# Designing a minibinder for a Kocuria single-stranded DNA-binding protein

A tryptophan in a loop, next to a lysine at the end of a strand, is the landmark of this site on the single-stranded DNA-binding protein from Kocuria. All structures and outcomes here come from computational prediction, and real binding may differ.

Target sequence, possibly one domain of the protein: MARNEVTLEGFVRKIDLRYTPSGTAVLNLKVPIDRRAKNKDTGEWETTNTTWWQLTTWQEDAEFQAEHLQEGSLIQFTGMPELEQQEGRDGKTYFNAVMKWPKIALVLRAPREKPQGGQRGQQSSQGGRSAWSQPAPQGGARGGYDWGADSEDEPPF

Starting binder, 66 residues: FYYLEKMRELLEKVEDYEARSELKNLISQAEELVENPEYFGGMSDEEIERLIRDMYEYAVELYINQ

This is the structural model for those sequences.
């Protein structure tokens, strides 16, 4: 039996936690994934397509994920992709991207502390890593998932 | 599986595009539960049936609120 799984990465844009009448949790996540390309005329990167993925999780996993995810969380999700075909009232066929029973991983990122749009050109001691071509191990120099208070800088893509 | 059949029957009554899409996804998830139970950590048949029943309850809410 063939299994065709993919791993995708994207920012969570919608988190909707609900409960059935019997009290079972269900979590729906929406994650847009952009295709970006450089415009040959302007030299600027632009989004040429966006695919919205719907992810659904149930029971205690749904509650746990809702507690640890927020809009803007960067996640990787792994599972079997599906294009759900549906005919609209206008007679046109639409395809919805869904992933059944996804495995979800939160991508931890270092906090951003500097104003220069995420650039720290002339910090002194940080260049020391090249001066430490054979340094002692650096395990645990930073705490676990402590990220900065202001992390609105976007990735370059 | 009784509630899986009930969800399939319910799909014929749901007209709203978003509600239909969600219900189709529920049915697909329930079918995966039935076809590949080993992926779900040793859930018993009773536990699977209960979850599918819960999915059906959610599906009824989709129908009512469409």

The landmark is the target's Trp101, which lies with its Trp58 against the binder's helices 2 and 3. Each step mutates the binder and is compared with the baseline, the best design up to that point.

## 1. Tyr17Glu + Met55Trp

Binder Tyr17, in helix 2, rests on target Gln86 and Gly88 and hydrogen-bonds to Asn96. Binder Met55, in helix 3, touches both target tryptophans. The variant is predicted to bind much more weakly and has no reliable placement, so neither mutation can be singled out.

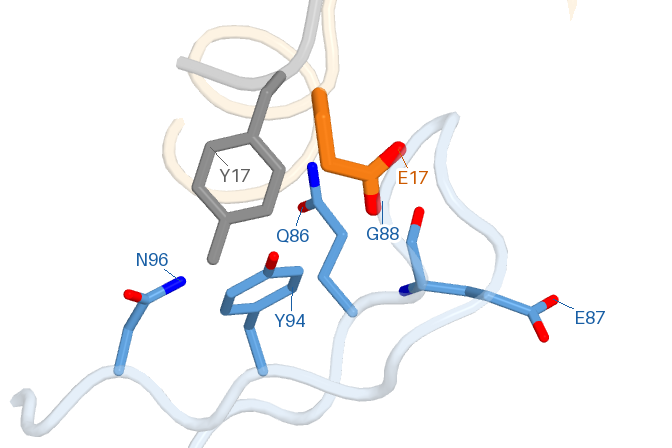
Tyr17Glu overlaid on the baseline pose near target Gln86, Gly88 and Asn96, with the old side chain gray, the new one orange and target residues blue. Each close-up shows one of several predicted models, with close polar atoms joined by dashes; the text counts only contacts that most of the models share.

## 2. Tyr17Ser

Serine keeps a hydroxyl but removes the ring that covers target Gln86 and Gly88. Computed binding goes down sharply, and the binder's position becomes uncertain. A small polar group probably cannot replace a flat surface lying along the strand.

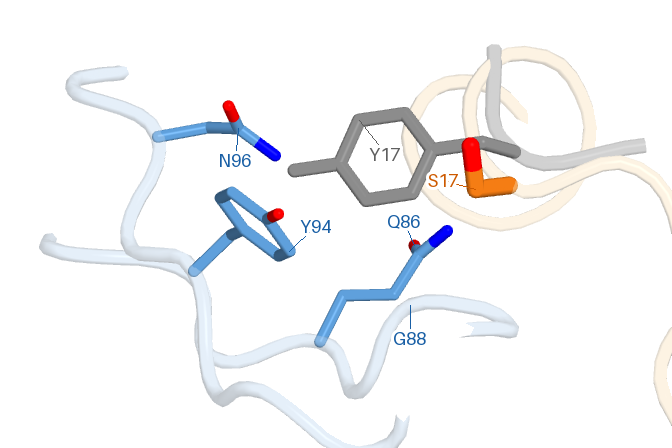
Tyr17Ser overlaid on the baseline pose near target Gln86, Gly88 and Asn96.

## 3. Glu15Ser + Asn25Phe

Binder Glu15, in a loop, makes a backbone hydrogen bond to target Arg89, while Asn25 in helix 2 only grazes the target's strands. Predicted binding is weaker. Phe25 settles against target Thr56, Glu84, Val98 and Lys100, but Ser15 has no lasting contact, and binder residues 17 and 21 lose their backbone bonds to target Gln86. The added packing may not repay those losses, though either mutation could be responsible.

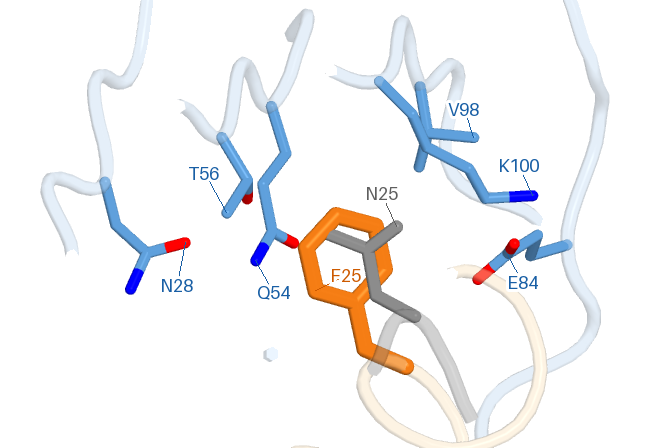
Asn25Phe beside target Thr56, Glu84, Val98 and Lys100.

## 4. Tyr58Asp

Binder Tyr58, in helix 3, lies against target Arg18, Val26 and Trp58 and hydrogen-bonds to Asn28. The mutation is predicted to impair binding severely, leaving no dependable pose. Aspartate could in principle pair with the arginine, but it is probably too short and polar to cover the valine and tryptophan.

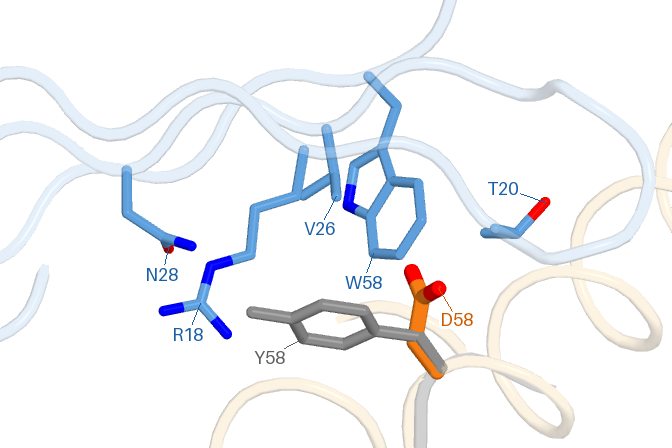
Tyr58Asp overlaid on the baseline pose among target Arg18, Val26, Asn28 and Trp58.

## 5. Tyr17Glu

Glutamate again replaces the ring over target Gln86 and Gly88, now with binder Met55 intact. Predicted binding is far weaker, with no clear docking position. This mutation suffices for a loss like that in step 1, likely because a flexible, charged side chain covers the strand poorly.

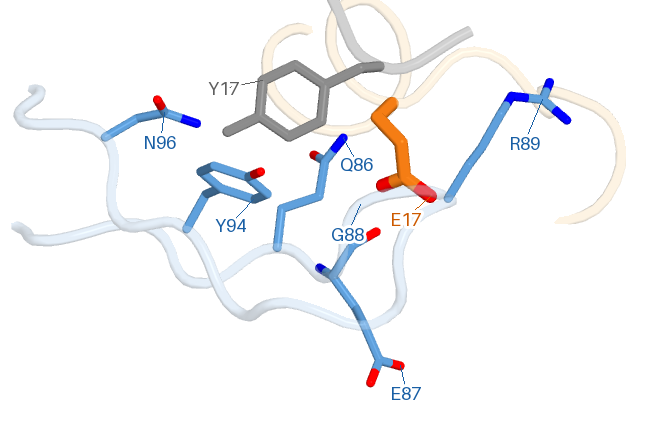
Tyr17Glu overlaid on the baseline pose near target Gln86, Gly88, Arg89 and Asn96.

## 6. Tyr17Phe + Leu51Tyr

Binder Tyr17 loses the hydroxyl available to target Asn96, and helix 3's Leu51, which touches target Trp58, Gln59 and Trp101, becomes aromatic. The pair is predicted to bind more tightly and becomes the baseline.

Phe17 keeps the backbone bond to target Gln86 and rests on Gln86, Glu87, Gly88 and Tyr94. Tyr51 has the same partners as the leucine, and binder Glu57 gains a hydrogen bond to target Thr20. Either ring may fit better, so the credit stays with the pair. The hydroxyl at 17 appears dispensable.

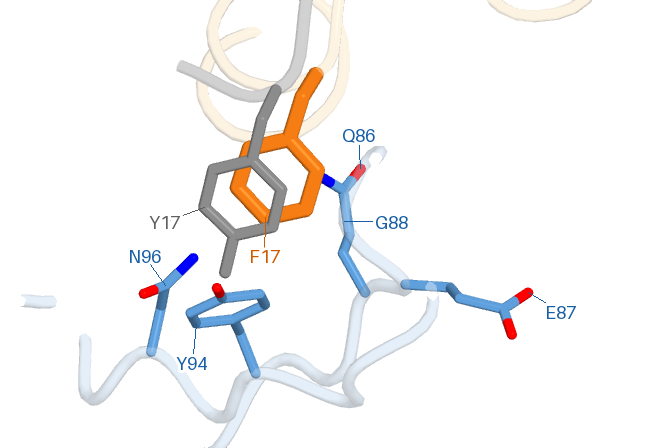
Tyr17Phe beside target Gln86, Glu87, Gly88 and Tyr94.

## 7. Glu22Gln + Glu61Asp

Binder Glu22, in helix 2, only brushes target Asn28, and Glu61, in helix 3, leans on target Pro21. Computed binding drops steeply. Gln22 remains marginal, the shorter Asp61 makes no steady contact, and binder Ser21 loses its hydrogen bond to target Glu84. A new salt bridge from binder Glu18 to target Lys30 evidently does not compensate.

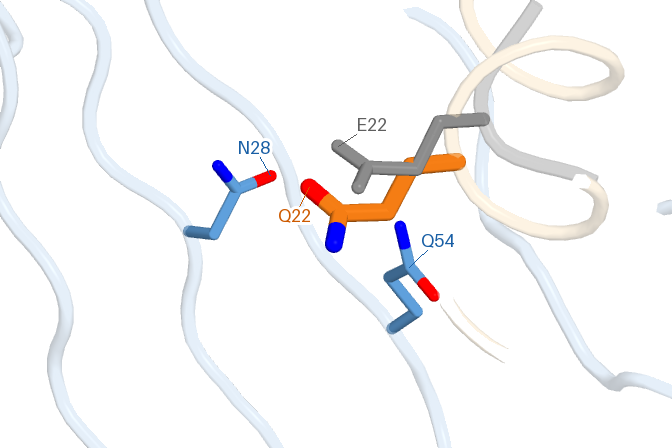
Glu22Gln near target Asn28 and Gln54.

## 8. Glu22Gln

The binder residue brushing target Asn28 loses its charge, this time with Glu61 retained. The design is predicted to bind much more weakly, so this mutation alone could account for step 7. Gln22 just grazes target Asn28 and Gln54, and the contacts do not explain the loss.

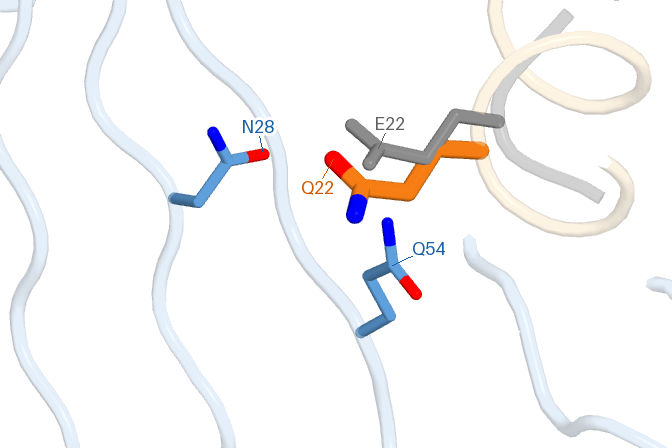
Glu22Gln, as a single mutation, near target Asn28 and Gln54.

## 9. Lys24Thr

Binder Lys24, in helix 2, lies along target Glu84. Threonine is predicted to impair binding greatly. It still touches Glu84, and binder Asn25 gains a hydrogen bond to target Thr56, but binder Ser21 loses its bond to Glu84. A long, positive side chain probably suits this acidic spot better than a short, branched one that also favors helices less.

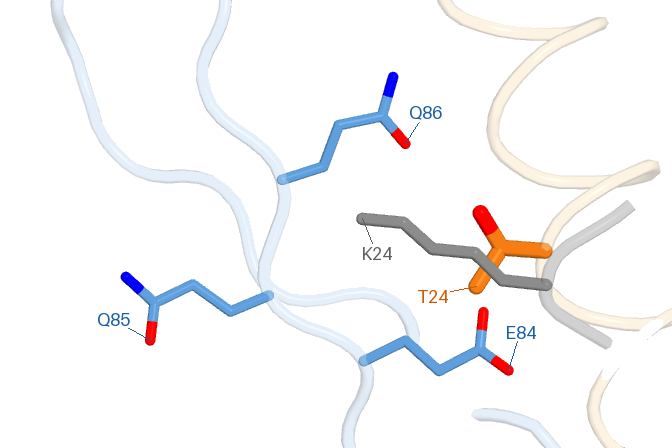
Lys24Thr beside target Glu84, Gln85 and Gln86.

## 10. Glu32Asp

Binder Glu32, in helix 2, touches target Met80 and Trp101 and forms a salt bridge with Lys100. With aspartate, computed binding goes up, and this mutation joins the baseline. Asp32 keeps those contacts and adds a hydrogen bond to Trp101, although binder Gln29 gives up its backbone bond to that residue. The shorter side chain seems to place its carboxylate where it can serve both lysine and tryptophan.

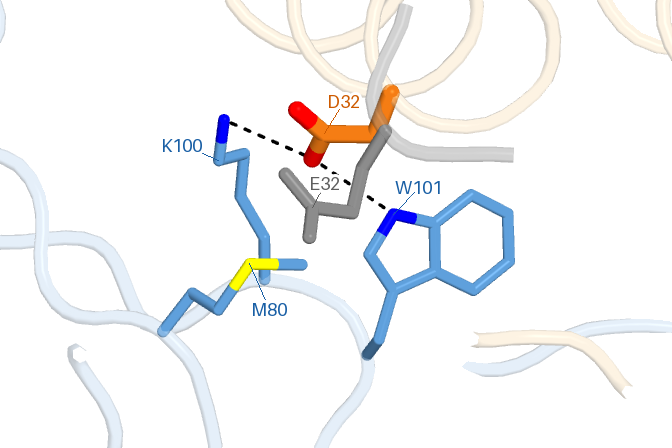
Glu32Asp beside target Met80, Lys100 and Trp101.

## 11. Phe17Pro

Binder Phe17 covers target Gln86 through Gly88 and Tyr94, and its backbone bonds to Gln86. Proline makes predicted binding much weaker, and the binder cannot be placed with confidence. Loss of the aromatic face is a likely cause, as with serine and glutamate; proline also constrains the backbone and lacks an amide hydrogen.

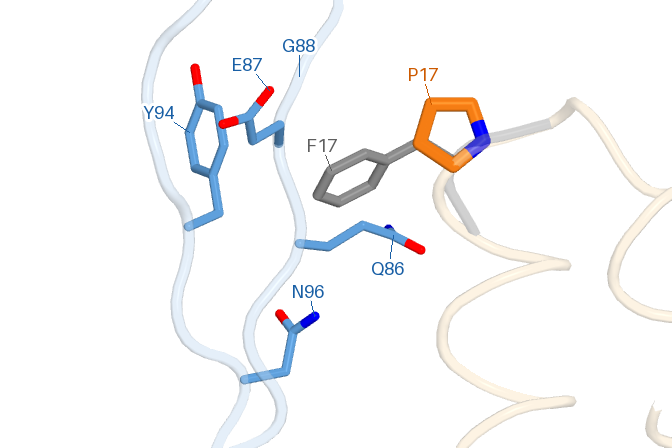
Phe17Pro overlaid on the baseline pose near target Gln86, Gly88 and Tyr94.

## 12. Phe17Pro + Gln29Met

The ring over target Gly88 is replaced together with helix 2's Gln29, which hydrogen-bonds to target Trp58 and touches Lys100 and Trp101. Computed binding falls a long way, with no trustworthy pose. Proline does this by itself, so little is learned about methionine.

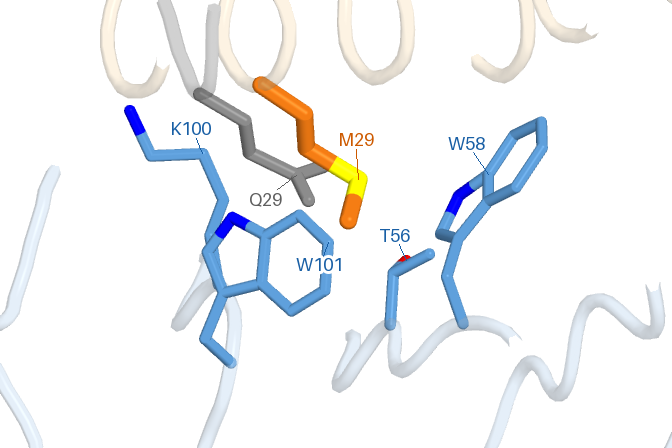
Gln29Met near target Thr56, Trp58, Lys100 and Trp101.

## 13. Phe17Pro + Lys24Asn

Proline at 17 is paired with a change to binder Lys24, which in this baseline forms a salt bridge with target Glu84 and a hydrogen bond to the Gln85 backbone. The variant is predicted to bind far more weakly, and its placement is unresolved. Asparagine cannot form that salt bridge, but proline masks its effect.

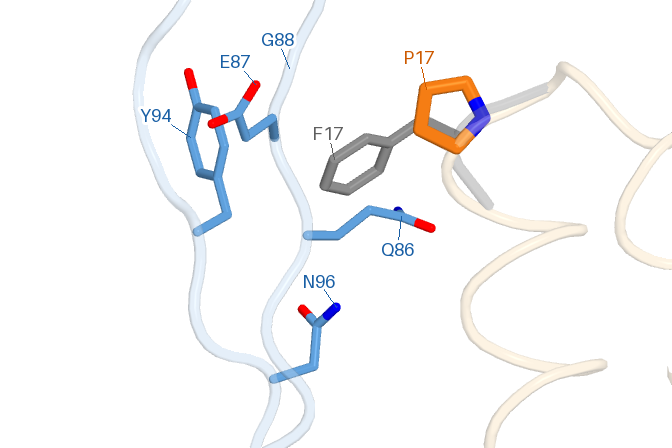
Phe17Pro overlaid on the baseline pose near target Gln86, Glu87, Gly88 and Tyr94.

## 14. Gln29Leu + Tyr51Ile

Binder Gln29 and Tyr51 each contact both target tryptophans, and both become aliphatic. Together they are predicted to impair binding substantially. Ile51 still reaches the tryptophans and Leu29 touches target Lys100 and Trp101, but the hydrogen bond to Trp58 is gone. Binder Asp32 also loses its bond to Trp101 and sits close to the like-charged target Glu82. Hydrophobic contact alone may not keep these polar groups aligned.

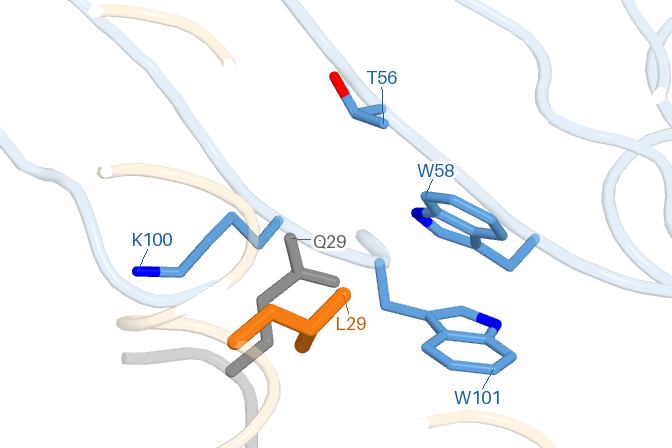
Gln29Leu near target Trp58, Lys100 and Trp101.

## 15. Phe40Ala

Binder Phe40 reaches from the loop after helix 2 to target Trp101. With alanine, predicted binding is much weaker. Ala40 has no lasting target contact, and binder Asn36 leaves target Met1. Binder Tyr39 now touches Trp101 but apparently cannot make up for the missing ring.

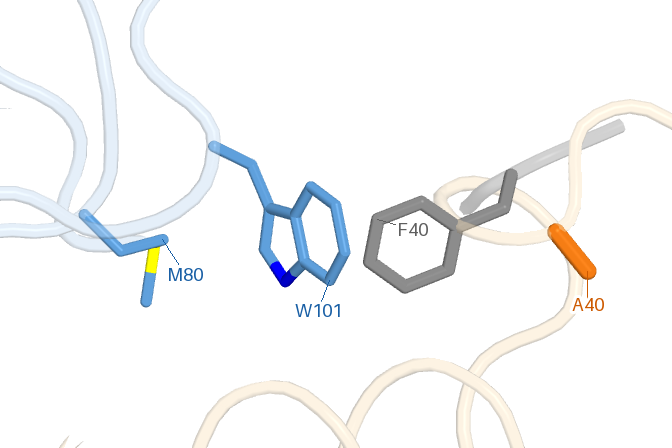
Phe40Ala near target Met80 and Trp101.

## 16. Glu57Tyr

Binder Glu57, in helix 3, hydrogen-bonds to target Thr20 and to the side chain and backbone of Ser22. The variant is predicted to bind more weakly. Tyr57 leans on target Pro21 and makes none of those bonds, though binder Asp54 picks one up to Ser22. This turn's hydrogen-bond donors probably suit a carboxylate better than a ring.

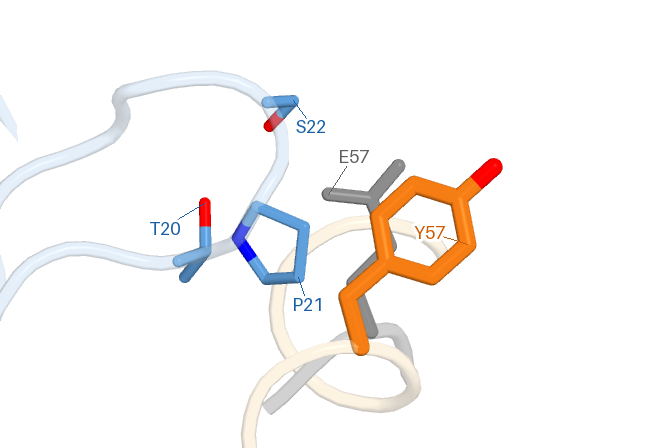
Glu57Tyr beside target Thr20, Pro21 and Ser22.

## 17. Gln29Lys

Lysine replaces the binder amide that bonds to target Trp58 and lies against Lys100 and Trp101. Computed binding goes down heavily, and no convincing pose remains. The likely costs are the lost hydrogen bond and a positive charge next to the target's lysine.

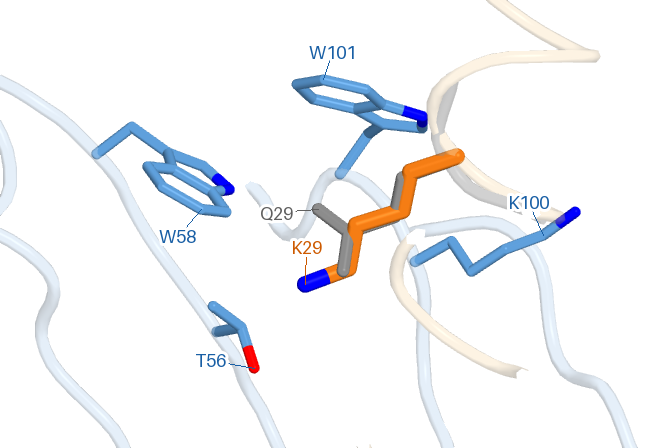
Gln29Lys overlaid on the baseline pose near target Trp58, Lys100 and Trp101.

## 18. Gln29Met + Tyr51Leu

Binder Gln29 gives up the amide bonded to target Trp58, and Tyr51, against both tryptophans, returns to leucine. Predicted binding is weaker. Met29 fits against target Thr56, Trp58, Lys100 and Trp101 without hydrogen bonding. Leu51 and binder Asp32 no longer touch Trp101, and binder Ser28 loses its bond to target Glu82. A looser hold on Trp101 may explain the result, but the two mutations cannot be separated.

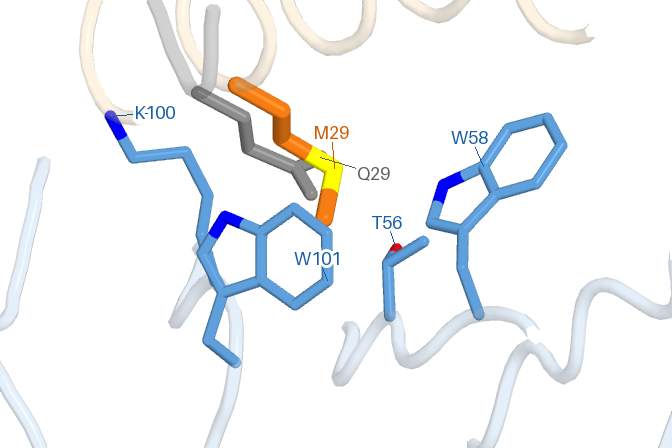
Gln29Met beside target Thr56, Trp58, Lys100 and Trp101.

## The final design

The best design is the baseline from step 10, carrying Tyr17Phe + Glu32Asp + Leu51Tyr. It is predicted to bind much more tightly than the start, with a confidently modelled interface.

Final sequence: FYYLEKMRELLEKVEDFEARSELKNLISQAEDLVENPEYFGGMSDEEIERYIRDMYEYAVELYINQ

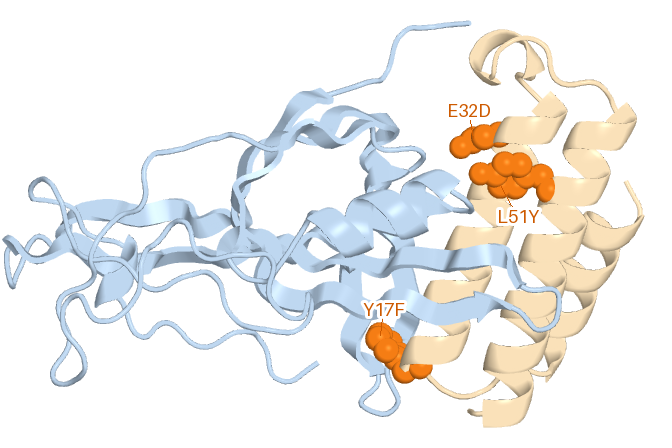
The final complex, with the target pale blue, the binder pale orange and the side chains that differ from the start as orange spheres.

## What this target wants

The predictions favor aromatic cover at several points: binder Phe17 along target Gln86 to Gly88, Phe40 against Trp101, and Tyr58 over Arg18, Val26 and Trp58. Binder Tyr51 and Met55 touch both tryptophans, though neither position is tested alone.

Around these rings, they favor well-matched polar groups: binder Gln29 bonded to target Trp58, Asp32 engaging Lys100 and Trp101, Lys24 beside Glu84, and Glu57 at Thr20 and Ser22. Binder Ser21 and Ser28 add hydrogen bonds but are never mutated. Glutamate is preferred to glutamine at binder position 22, for reasons the contacts leave open.

The predictions argue against serine, glutamate or proline at binder position 17, small replacements for the rings at 40 and 58, threonine at 24 and lysine at 29. They also give no support to trading hydrogen bonds for nonpolar bulk at 29 or 57.